A greasy isoleucine sat on a helix of a gammaproteobacterial DNA-binding protein, in a patch otherwise crowded with charged side chains. That patch was the site for a 113-residue nanobody, mutated round by round, each time from the best version so far, the working design. All structures and binding effects here were computed rather than measured, and they may be mistaken.

The target sequence: MDHLQAHQYFLNKPEATVSQPFGEGVDVYKVKGKMFATLALGKDMGGENSNIWRINLKCDPDEAQALRDIFSSVLPGYHMNKRLWNTVLLDGSIPQGEIERMIDNSYLLVVKKMPKKAQTSLLYQLH

The starting nanobody: EVQLVESGGGVVQPGGSLRLSCVASRISVSTHTMAWYRQTPGNQRDWLATILSDGSTKYADSVKGRFTVSRDNAKNTVYLQMNSLRPEDTALYYCRDLNLYYWGQGTLVTVSS

The two are predicted to dock like this:
């Protein structure tokens, strides 16, 4: 999955919006005002990651470390709570189905924290 | 609703083997990422092994070489083959669907002489 595919996948989520609240270079994806993903070029990370696109995704704490152990391209959340967020490098090393699963889970973790009315509306649109 | 039912736990001597089973309903194990965890009293659940939707397998260092995760798509079942068991492997073992974040109920493994 490349950065254009990731962008499209985020925006295909029900009621997803994109903005740049931290200035140019970081796209922030929200659902009903709650962030579920970011997309940026790794320029500000430095080193060998500076030319690689990255996404930040919310992750279940019981899985977050396991994913970092499984995939060398899954890192602790960059500028995010490292217990609740992972950074995923879009370097081609991770199967596309796994990146899609991680995105789906990030979106659902955010939705599940919303009031029941909002959850019901968003889950209905996914069907 | 999704259900994951673990079985195959029991009492075994050190150096022994057990095979755990996780029978899934209302999901297909062939298209989901499935994992095994374990928990000892007073501790968080530890990740052990994952079988990805493409069938590739990943293991925690603590069990690598001793445990094998596999699946039988016709039976909609995920397995954990545990060999060379040690007393520190004594725990409650959980199956988990990582596409929907469902847990099974757990099956107890006790390794003691």
């Amino acid at each position: 999955m490349d950065h254009l595919q990731a962008h499209q996948y985020f925006l295909n989520k029900p009621e997803a919006t994109v903005s740049q609240p931290f200035g140019e270079g970081v796209d922030v994806y929200k659902v009903k005002g709650k962030m579920f993903a970011t997309l940026a070029l790794g320029k500000d990370m430095g080193g060998e990651n500076s030319n690689i696109w990255r996404i930040n995704l919310k992750c279940d704490p019981d899985e977050a470390q396991a994913l970092r152990d499984i995939f060398s391209s899954v890192l602790p959340g960059y500028h995010m709570n490292k217990r609740l967020w992972n950074t995923v490098l879009l370097d081609g090393s991770i199967p596309q189905g796994e990146i899609e699963r991680m995105i789906d889970n990030s979106y659902l973790l955010v939705v599940k924290k919303m009031p029941k009315k909002a959850q019901t509306s968003l889950l209905y649109q996914l069907h | 609703e999704v259900q994951l039912v673990e079985s195959g736990g029991g009492v075994v001597q050190p150096g022994g083997s057990l095979r755990l089973s996780c029978v899934a309903s209302r999901i297909s194990v062939s298209t989901h990422t499935m994992a095994w965890y374990r928990q000892t009293p007073g501790n968080q659940r530890d990740w052990l092994a994952t079988i990805l939707s493409d069938g590739s397998t990943k293991y925690a260092d603590s069990v690598k070489g001793r445990f094998t995760v596999s699946r039988d798509n016709a039976k909609n079942t995920v397995y954990l083959q545990m060999n060379s068991l040690r007393p520190e492997d004594t725990a409650l073992y959980y199956c988990r669907d990582l596409n929907l974040y469902y847990w099974g109920q757990g099956t107890l493994v006790t390794v003691s002489s």

Numbering runs sequentially along each chain, with no antibody scheme. At the start, the nanobody's CDR3 lay against the target's Asp60, Glu63, Arg101, Asn105 and Leu109, while CDR1 and CDR2 reached its Glu98. Framework residues joined in: Tyr37 and Trp103 met the target's Asp62, and Trp47 rested on its Ala66 and that isoleucine, Ile70.

In the first round, Lys58→Ala in CDR2 with Tyr101→His in CDR3 was expected to weaken binding greatly. Lys58 had leaned on the target's Ile70, while Tyr101 had covered its Asp60 and Leu109 and hydrogen-bonded to its Glu63 and Asn105. The variant had no reliable docked position, and either mutation could have been responsible.

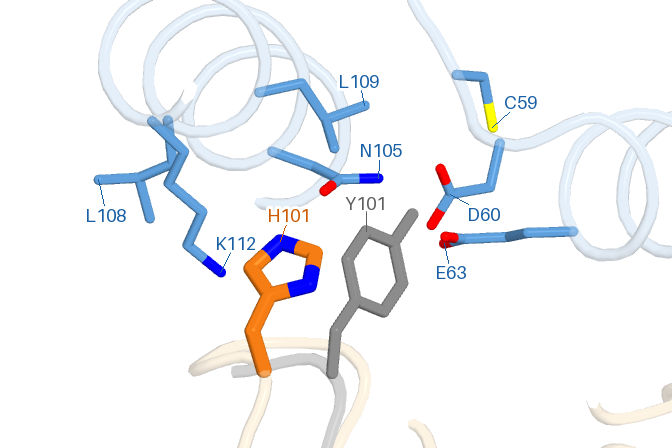
Tyr101→His near the target's Asp60, Glu63, Asn105 and Leu109, with the old side chain gray, the new one orange and target residues blue. Each close-up shows one of several predicted models, with close polar atoms joined by dashes; the discussion ignores those that don't recur across predictions.

The Leu52→Trp and Ser53→Ala variant, set against the working design, was a far weaker predicted binder. In CDR2, tryptophan kept leucine's contact with the target's Glu98, added a hydrogen bond to it and reached Ile70 and Phe71. But Ala53 gave up serine's faint touch on Glu98, and the nanobody's Thr33 lost its hydrogen bond there. The bulky ring may have gained contacts by displacing its neighbors.

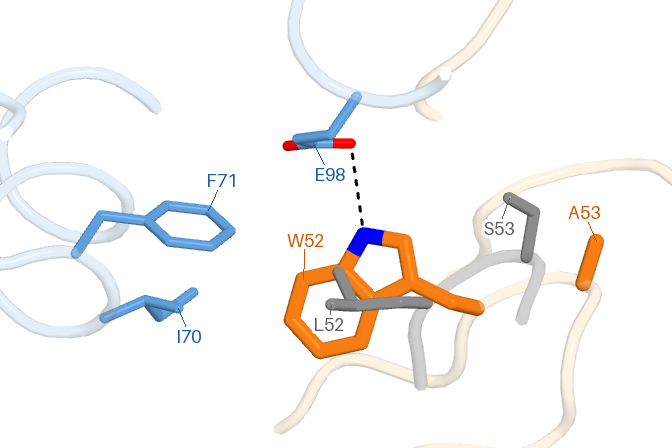
Leu52→Trp and Ser53→Ala beside the target's Ile70, Phe71 and Glu98.

After Leu100→His in CDR3, predicted binding deteriorated sharply. Leucine had only grazed the target's Lys112, yet the histidine variant could not be placed with confidence. So faint a contact did not explain the loss.

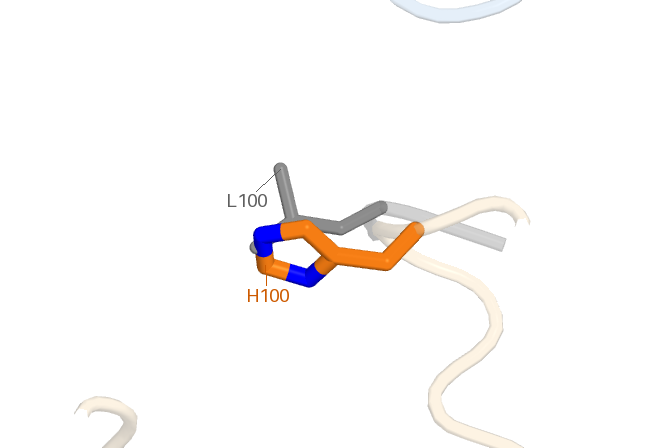
Leu100→His overlaid on the earlier pose, with no target residue near enough to draw.

Leu98→Trp with Leu100→Asp was expected to weaken binding severely. The nanobody's Leu98 had nestled against the target's Glu63, its backbone hydrogen-bonded to Arg101 and Asn105, while Leu100 merely brushed Lys112. No dependable complex emerged. Crowding by the tryptophan or the new charge could each have disturbed CDR3.

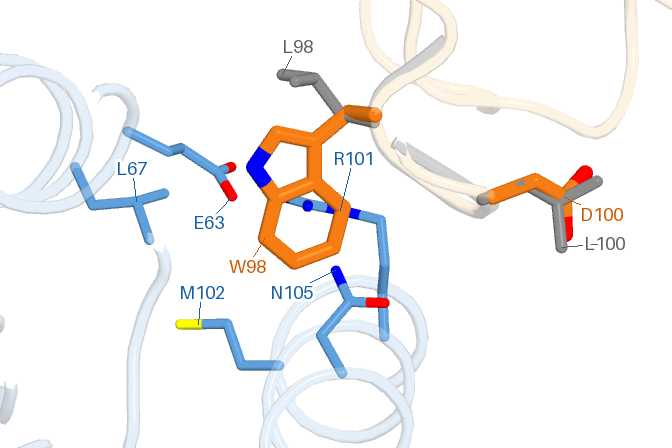
Leu98→Trp and Leu100→Asp overlaid on the earlier pose, near the target's Glu63, Arg101 and Asn105.

The variant with Ser28→Ala in CDR1 and Tyr101→Gly was a much poorer binder in the model, with no settled pose. Ser28 had made no lasting contact. Glycine removed the whole side chain that had met the target's Glu63 and Asn105 and probably loosened the loop, making it the likelier suspect.

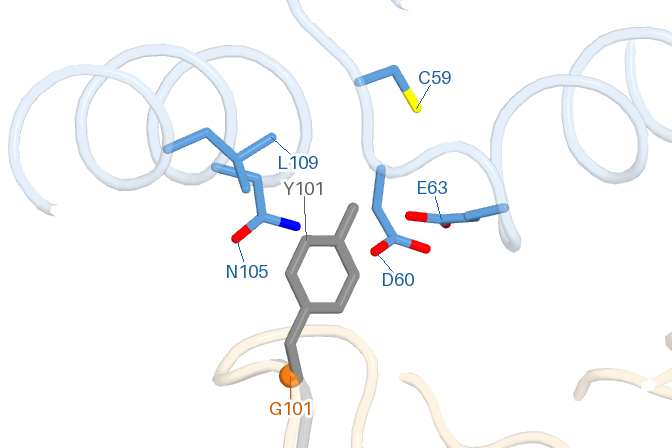
Tyr101→Gly overlaid on the earlier pose, facing the target's Asp60, Glu63, Asn105 and Leu109.

Following Asn99→Met and Tyr101→Phe, both in CDR3, computed binding fell steeply, and the docking became uncertain. Asn99 had rested on the target's Arg101. Phenylalanine kept tyrosine's ring but lacked its hydrogen-bonding hydroxyl. Both mutations removed polar groups from a polar interface, and their effects could not be separated.

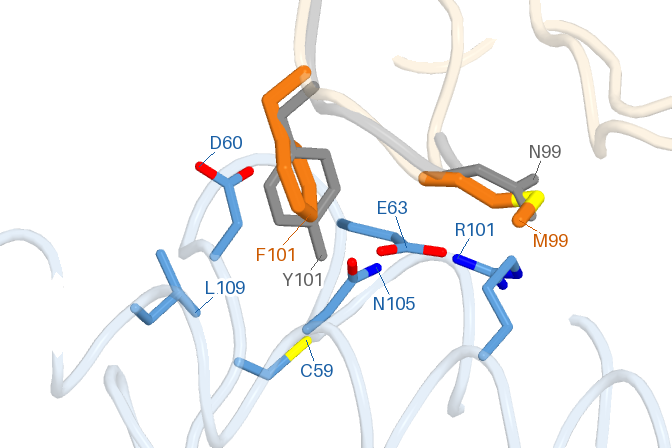
Tyr101→Phe and Asn99→Met overlaid on the earlier pose, near the target's Glu63, Arg101 and Asn105.

Lys58→Tyr with Tyr101→Thr was expected to improve binding. Tyr58 lay on the target's Ile70 as lysine had, and the nanobody's Thr50 now touched it too. Thr101 traded tyrosine's broad contacts for a hydrogen bond to the target's Lys112, so the large ring was dispensable here. An aromatic face plausibly suited the isoleucine, though neither mutation was tested alone. Both entered the working design.

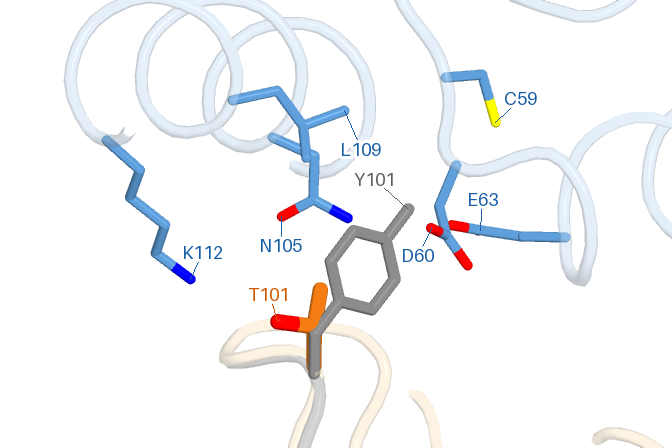
Tyr101→Thr among the target's Asp60, Glu63, Asn105, Leu109 and Lys112.

The Asn99→Gln variant, compared with this new working design, was a far weaker predicted binder. Asparagine had sat against the target's Arg101, and the same amide on a longer arm left no credible pose. The position seemed to have little tolerance for extra length.

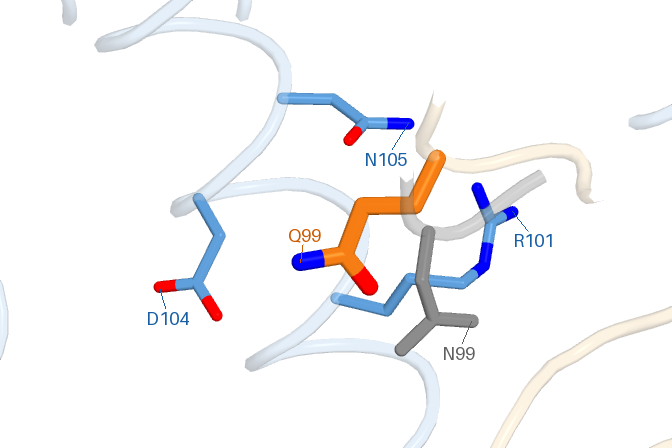
Asn99→Gln overlaid on the earlier pose, beside the target's Arg101, Asp104 and Asn105.

With Leu52→Phe and Asp54→Ser in CDR2, modelled binding dropped a long way, and no trustworthy arrangement was found. Leu52 had fitted against the target's Pro95 and Glu98, while Asp54 only skimmed Pro95. As with tryptophan, a ring at 52 may have been too bulky, although it again came with a second mutation.

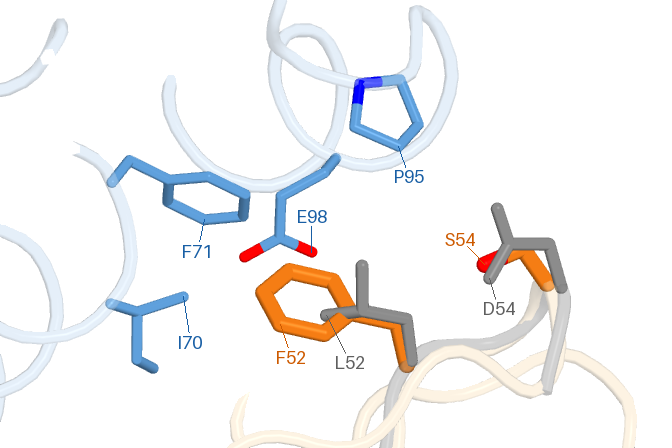
Leu52→Phe and Asp54→Ser overlaid on the earlier pose, near the target's Phe71, Pro95 and Glu98.

Thr33→His in CDR1 with Thr50→Tyr in CDR2 was expected to weaken binding. Histidine preserved threonine's hydrogen bond to the target's Glu98 and its contact with Arg101. Tyr50 spread from the target's Ile70 onto Ala66, and the nanobody's Trp47 gained a hydrogen bond to Asp69. However, its Leu98 came away from the target's Glu63, hinting that the larger side chains had shifted the fit.

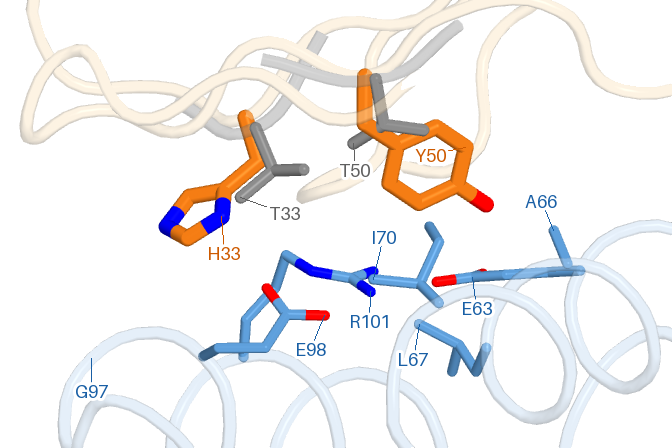
Thr33→His and Thr50→Tyr with the target's Ala66, Ile70, Glu98 and Arg101.

The Leu98→Lys and Asn99→His variant was a much weaker predicted binder than the working design and lacked a convincing pose. Both original residues had pressed on the target's Arg101, and Leu98 also on Glu63. Lysine might have paired with that glutamate, but it also brought a positive charge toward the arginine, while histidine added bulk.

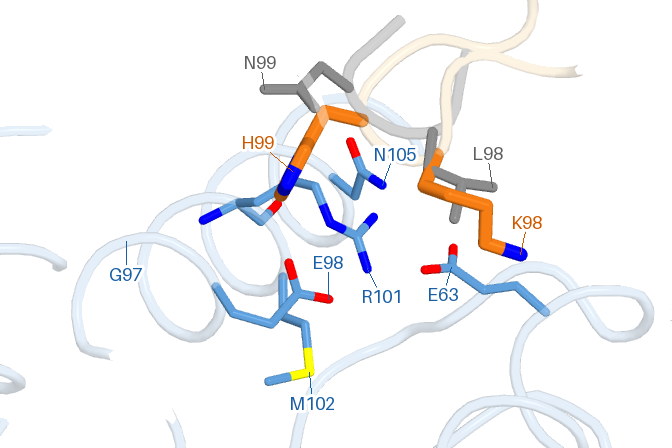
Leu98→Lys and Asn99→His overlaid on the earlier pose, near the target's Glu63, Arg101 and Asn105.

After Thr50→Val, predicted binding improved greatly. Valine is nearly threonine's shape, with a methyl replacing the hydroxyl, and it touched the same target residue, Ile70. A fully nonpolar group probably suited that neighbor better. Elsewhere, the nanobody's Trp47 gained packing and a hydrogen bond with the target's Asp69, and the Asn99 backbone bonded to Asn105, although Thr101 let go of Lys112. Val50 joined the working design.

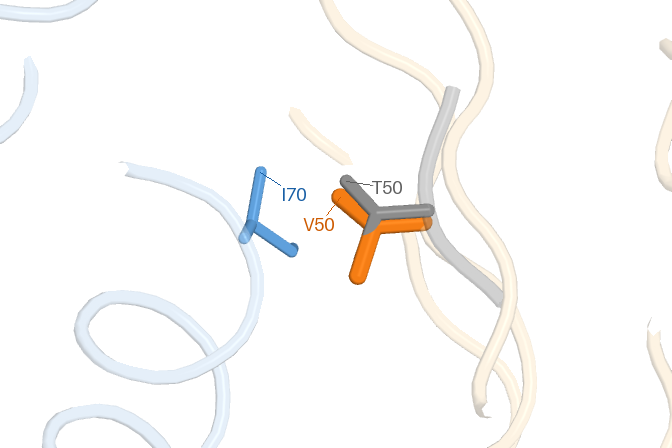
Thr50→Val next to the target's Ile70.

Leu52→Asn with Arg96→Asp was expected to weaken binding drastically, and the complex could no longer be modelled reliably. Leu52 had rested on the target's Glu98, while Arg96 in CDR3 had formed salt bridges with its Asp60 and Asp62. Putting an acid opposite those acids probably caused repulsion, though Asn52 may have contributed.

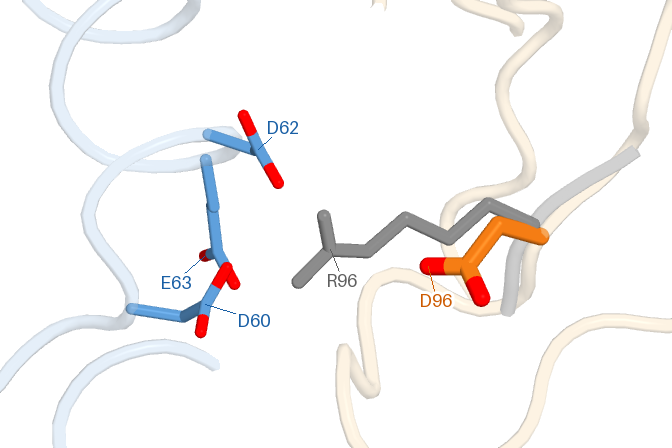
Arg96→Asp overlaid on the earlier pose, facing the target's Asp60, Asp62 and Glu63.

The Arg96→Ile variant, measured against the working design in the model, was a weaker binder. Isoleucine made no lasting contact, so the salt bridges vanished. Hydrogen bonds from the nanobody's Asn99 and Thr101 to the target's Asn105 went too, as did one from the Leu100 backbone to Lys112. The arginine appeared to steady much of CDR3.

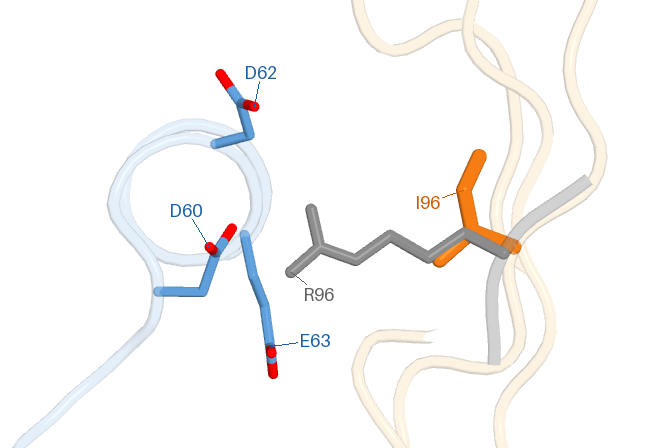
Arg96→Ile beside the target's Asp60, Asp62 and Glu63.

After Thr101→His, computed binding deteriorated badly. In the working design, threonine now lay against the target's Asp60 and Leu109 and hydrogen-bonded to Asn105. Histidine kept only the link with Asn105. The nanobody's Asn99 and Leu100 lost their backbone hydrogen bonds, and its Trp103 left the target's Asp62, suggesting that this ring unsettled the loop.

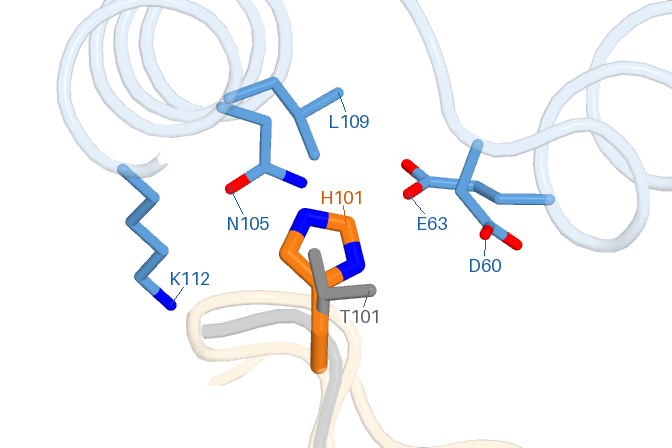
Thr101→His among the target's Asp60, Asn105, Leu109 and Lys112.

Tyr58→Asp with Leu100→Val was expected to weaken binding heavily, leaving no well-defined pose. Tyr58 had covered the target's Ile70 and Phe71, a nonpolar surface ill suited to a carboxylate. Valine's branching might also have strained the backbone that bonded to the target's Lys112.

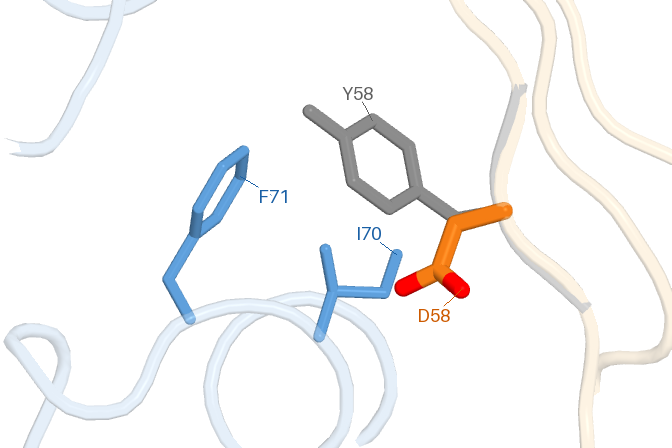
Tyr58→Asp overlaid on the earlier pose, by the target's Ile70 and Phe71.

The Leu100→Phe variant was a weaker predicted binder than the working design. The ring found the target's Leu108, but the backbone bond to Lys112 disappeared. The nanobody's Leu98 and Asn99 also lost their backbone bonds to Asn105, and its Trp103 parted from Asp62. Leucine's value may have lain in shaping the loop, which would fit the histidine result too.

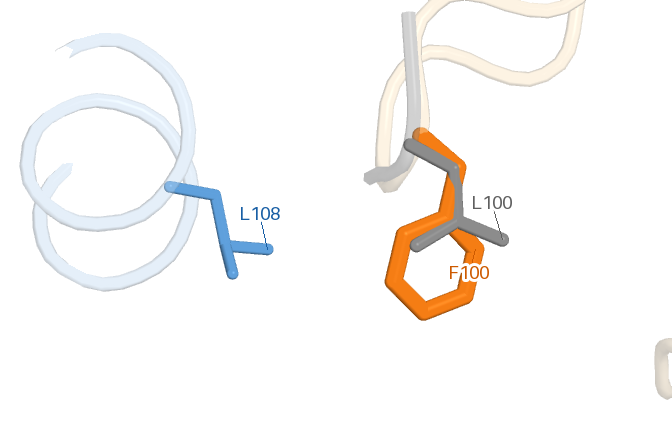
Leu100→Phe beside the target's Leu108.

With Leu52→Phe and Asn99→Gln, modelled binding declined sharply and the placement was unreliable. Leu52 had met the target's Glu98, while Asn99 had touched Arg101 and bonded through its backbone to Asn105. Gln99 had already been costly by itself, so this round said little about phenylalanine.

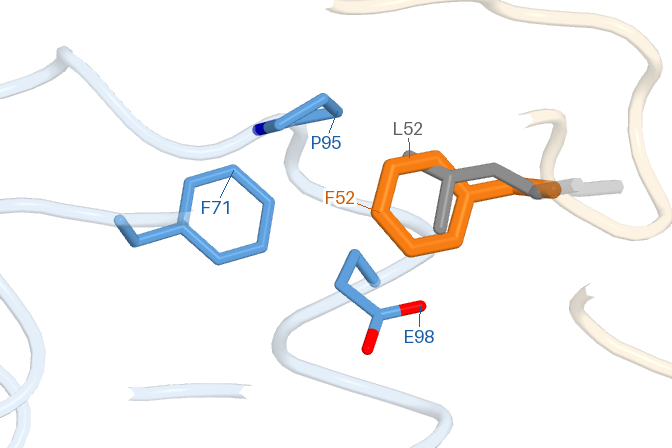
Leu52→Phe near the target's Phe71, Pro95 and Glu98.

The best design overall carried Thr50→Val, Lys58→Tyr and Tyr101→Thr. It was predicted to bind far better than the starting nanobody, with a confidently modelled interface.

Its sequence: EVQLVESGGGVVQPGGSLRLSCVASRISVSTHTMAWYRQTPGNQRDWLAVILSDGSTYYADSVKGRFTVSRDNAKNTVYLQMNSLRPEDTALYYCRDLNLTYWGQGTLVTVSS

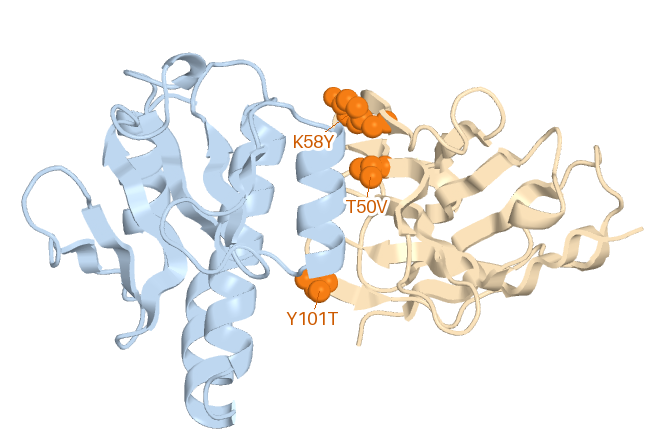
The final complex, with the target pale blue, the nanobody pale orange and side chains that differ from the start as orange spheres.

For this target, the predictions favored a nonpolar cover over Ile70 and Phe71, supplied by the nanobody's Trp47, a compact Val50 and an aromatic Tyr58. Valine had the clearest support, having been tested alone. The target's Asp60 and Asp62 called for a positive partner, Arg96, with framework Tyr37 and Trp103 alongside. Its Glu98 and Arg101 were met by a small hydrogen-bonding Thr33, with Leu52 also against the glutamate.

The predictions also favored a CDR3 of Leu98, Asn99, Leu100 and a small, polar Thr101, whose hydrogen bonds, mostly from the backbone, reached the target's Arg101, Asn105 and Lys112. They argued against removing the charge at nanobody position 96, lengthening 99, or putting rings at 100 or histidine at 101. Bulk at 33, 50, 52 or 98 and an acid at 58 also looked unfavorable, though these appeared only in paired mutations. A new contact was a poor bargain when it cost the hydrogen bonds already in place.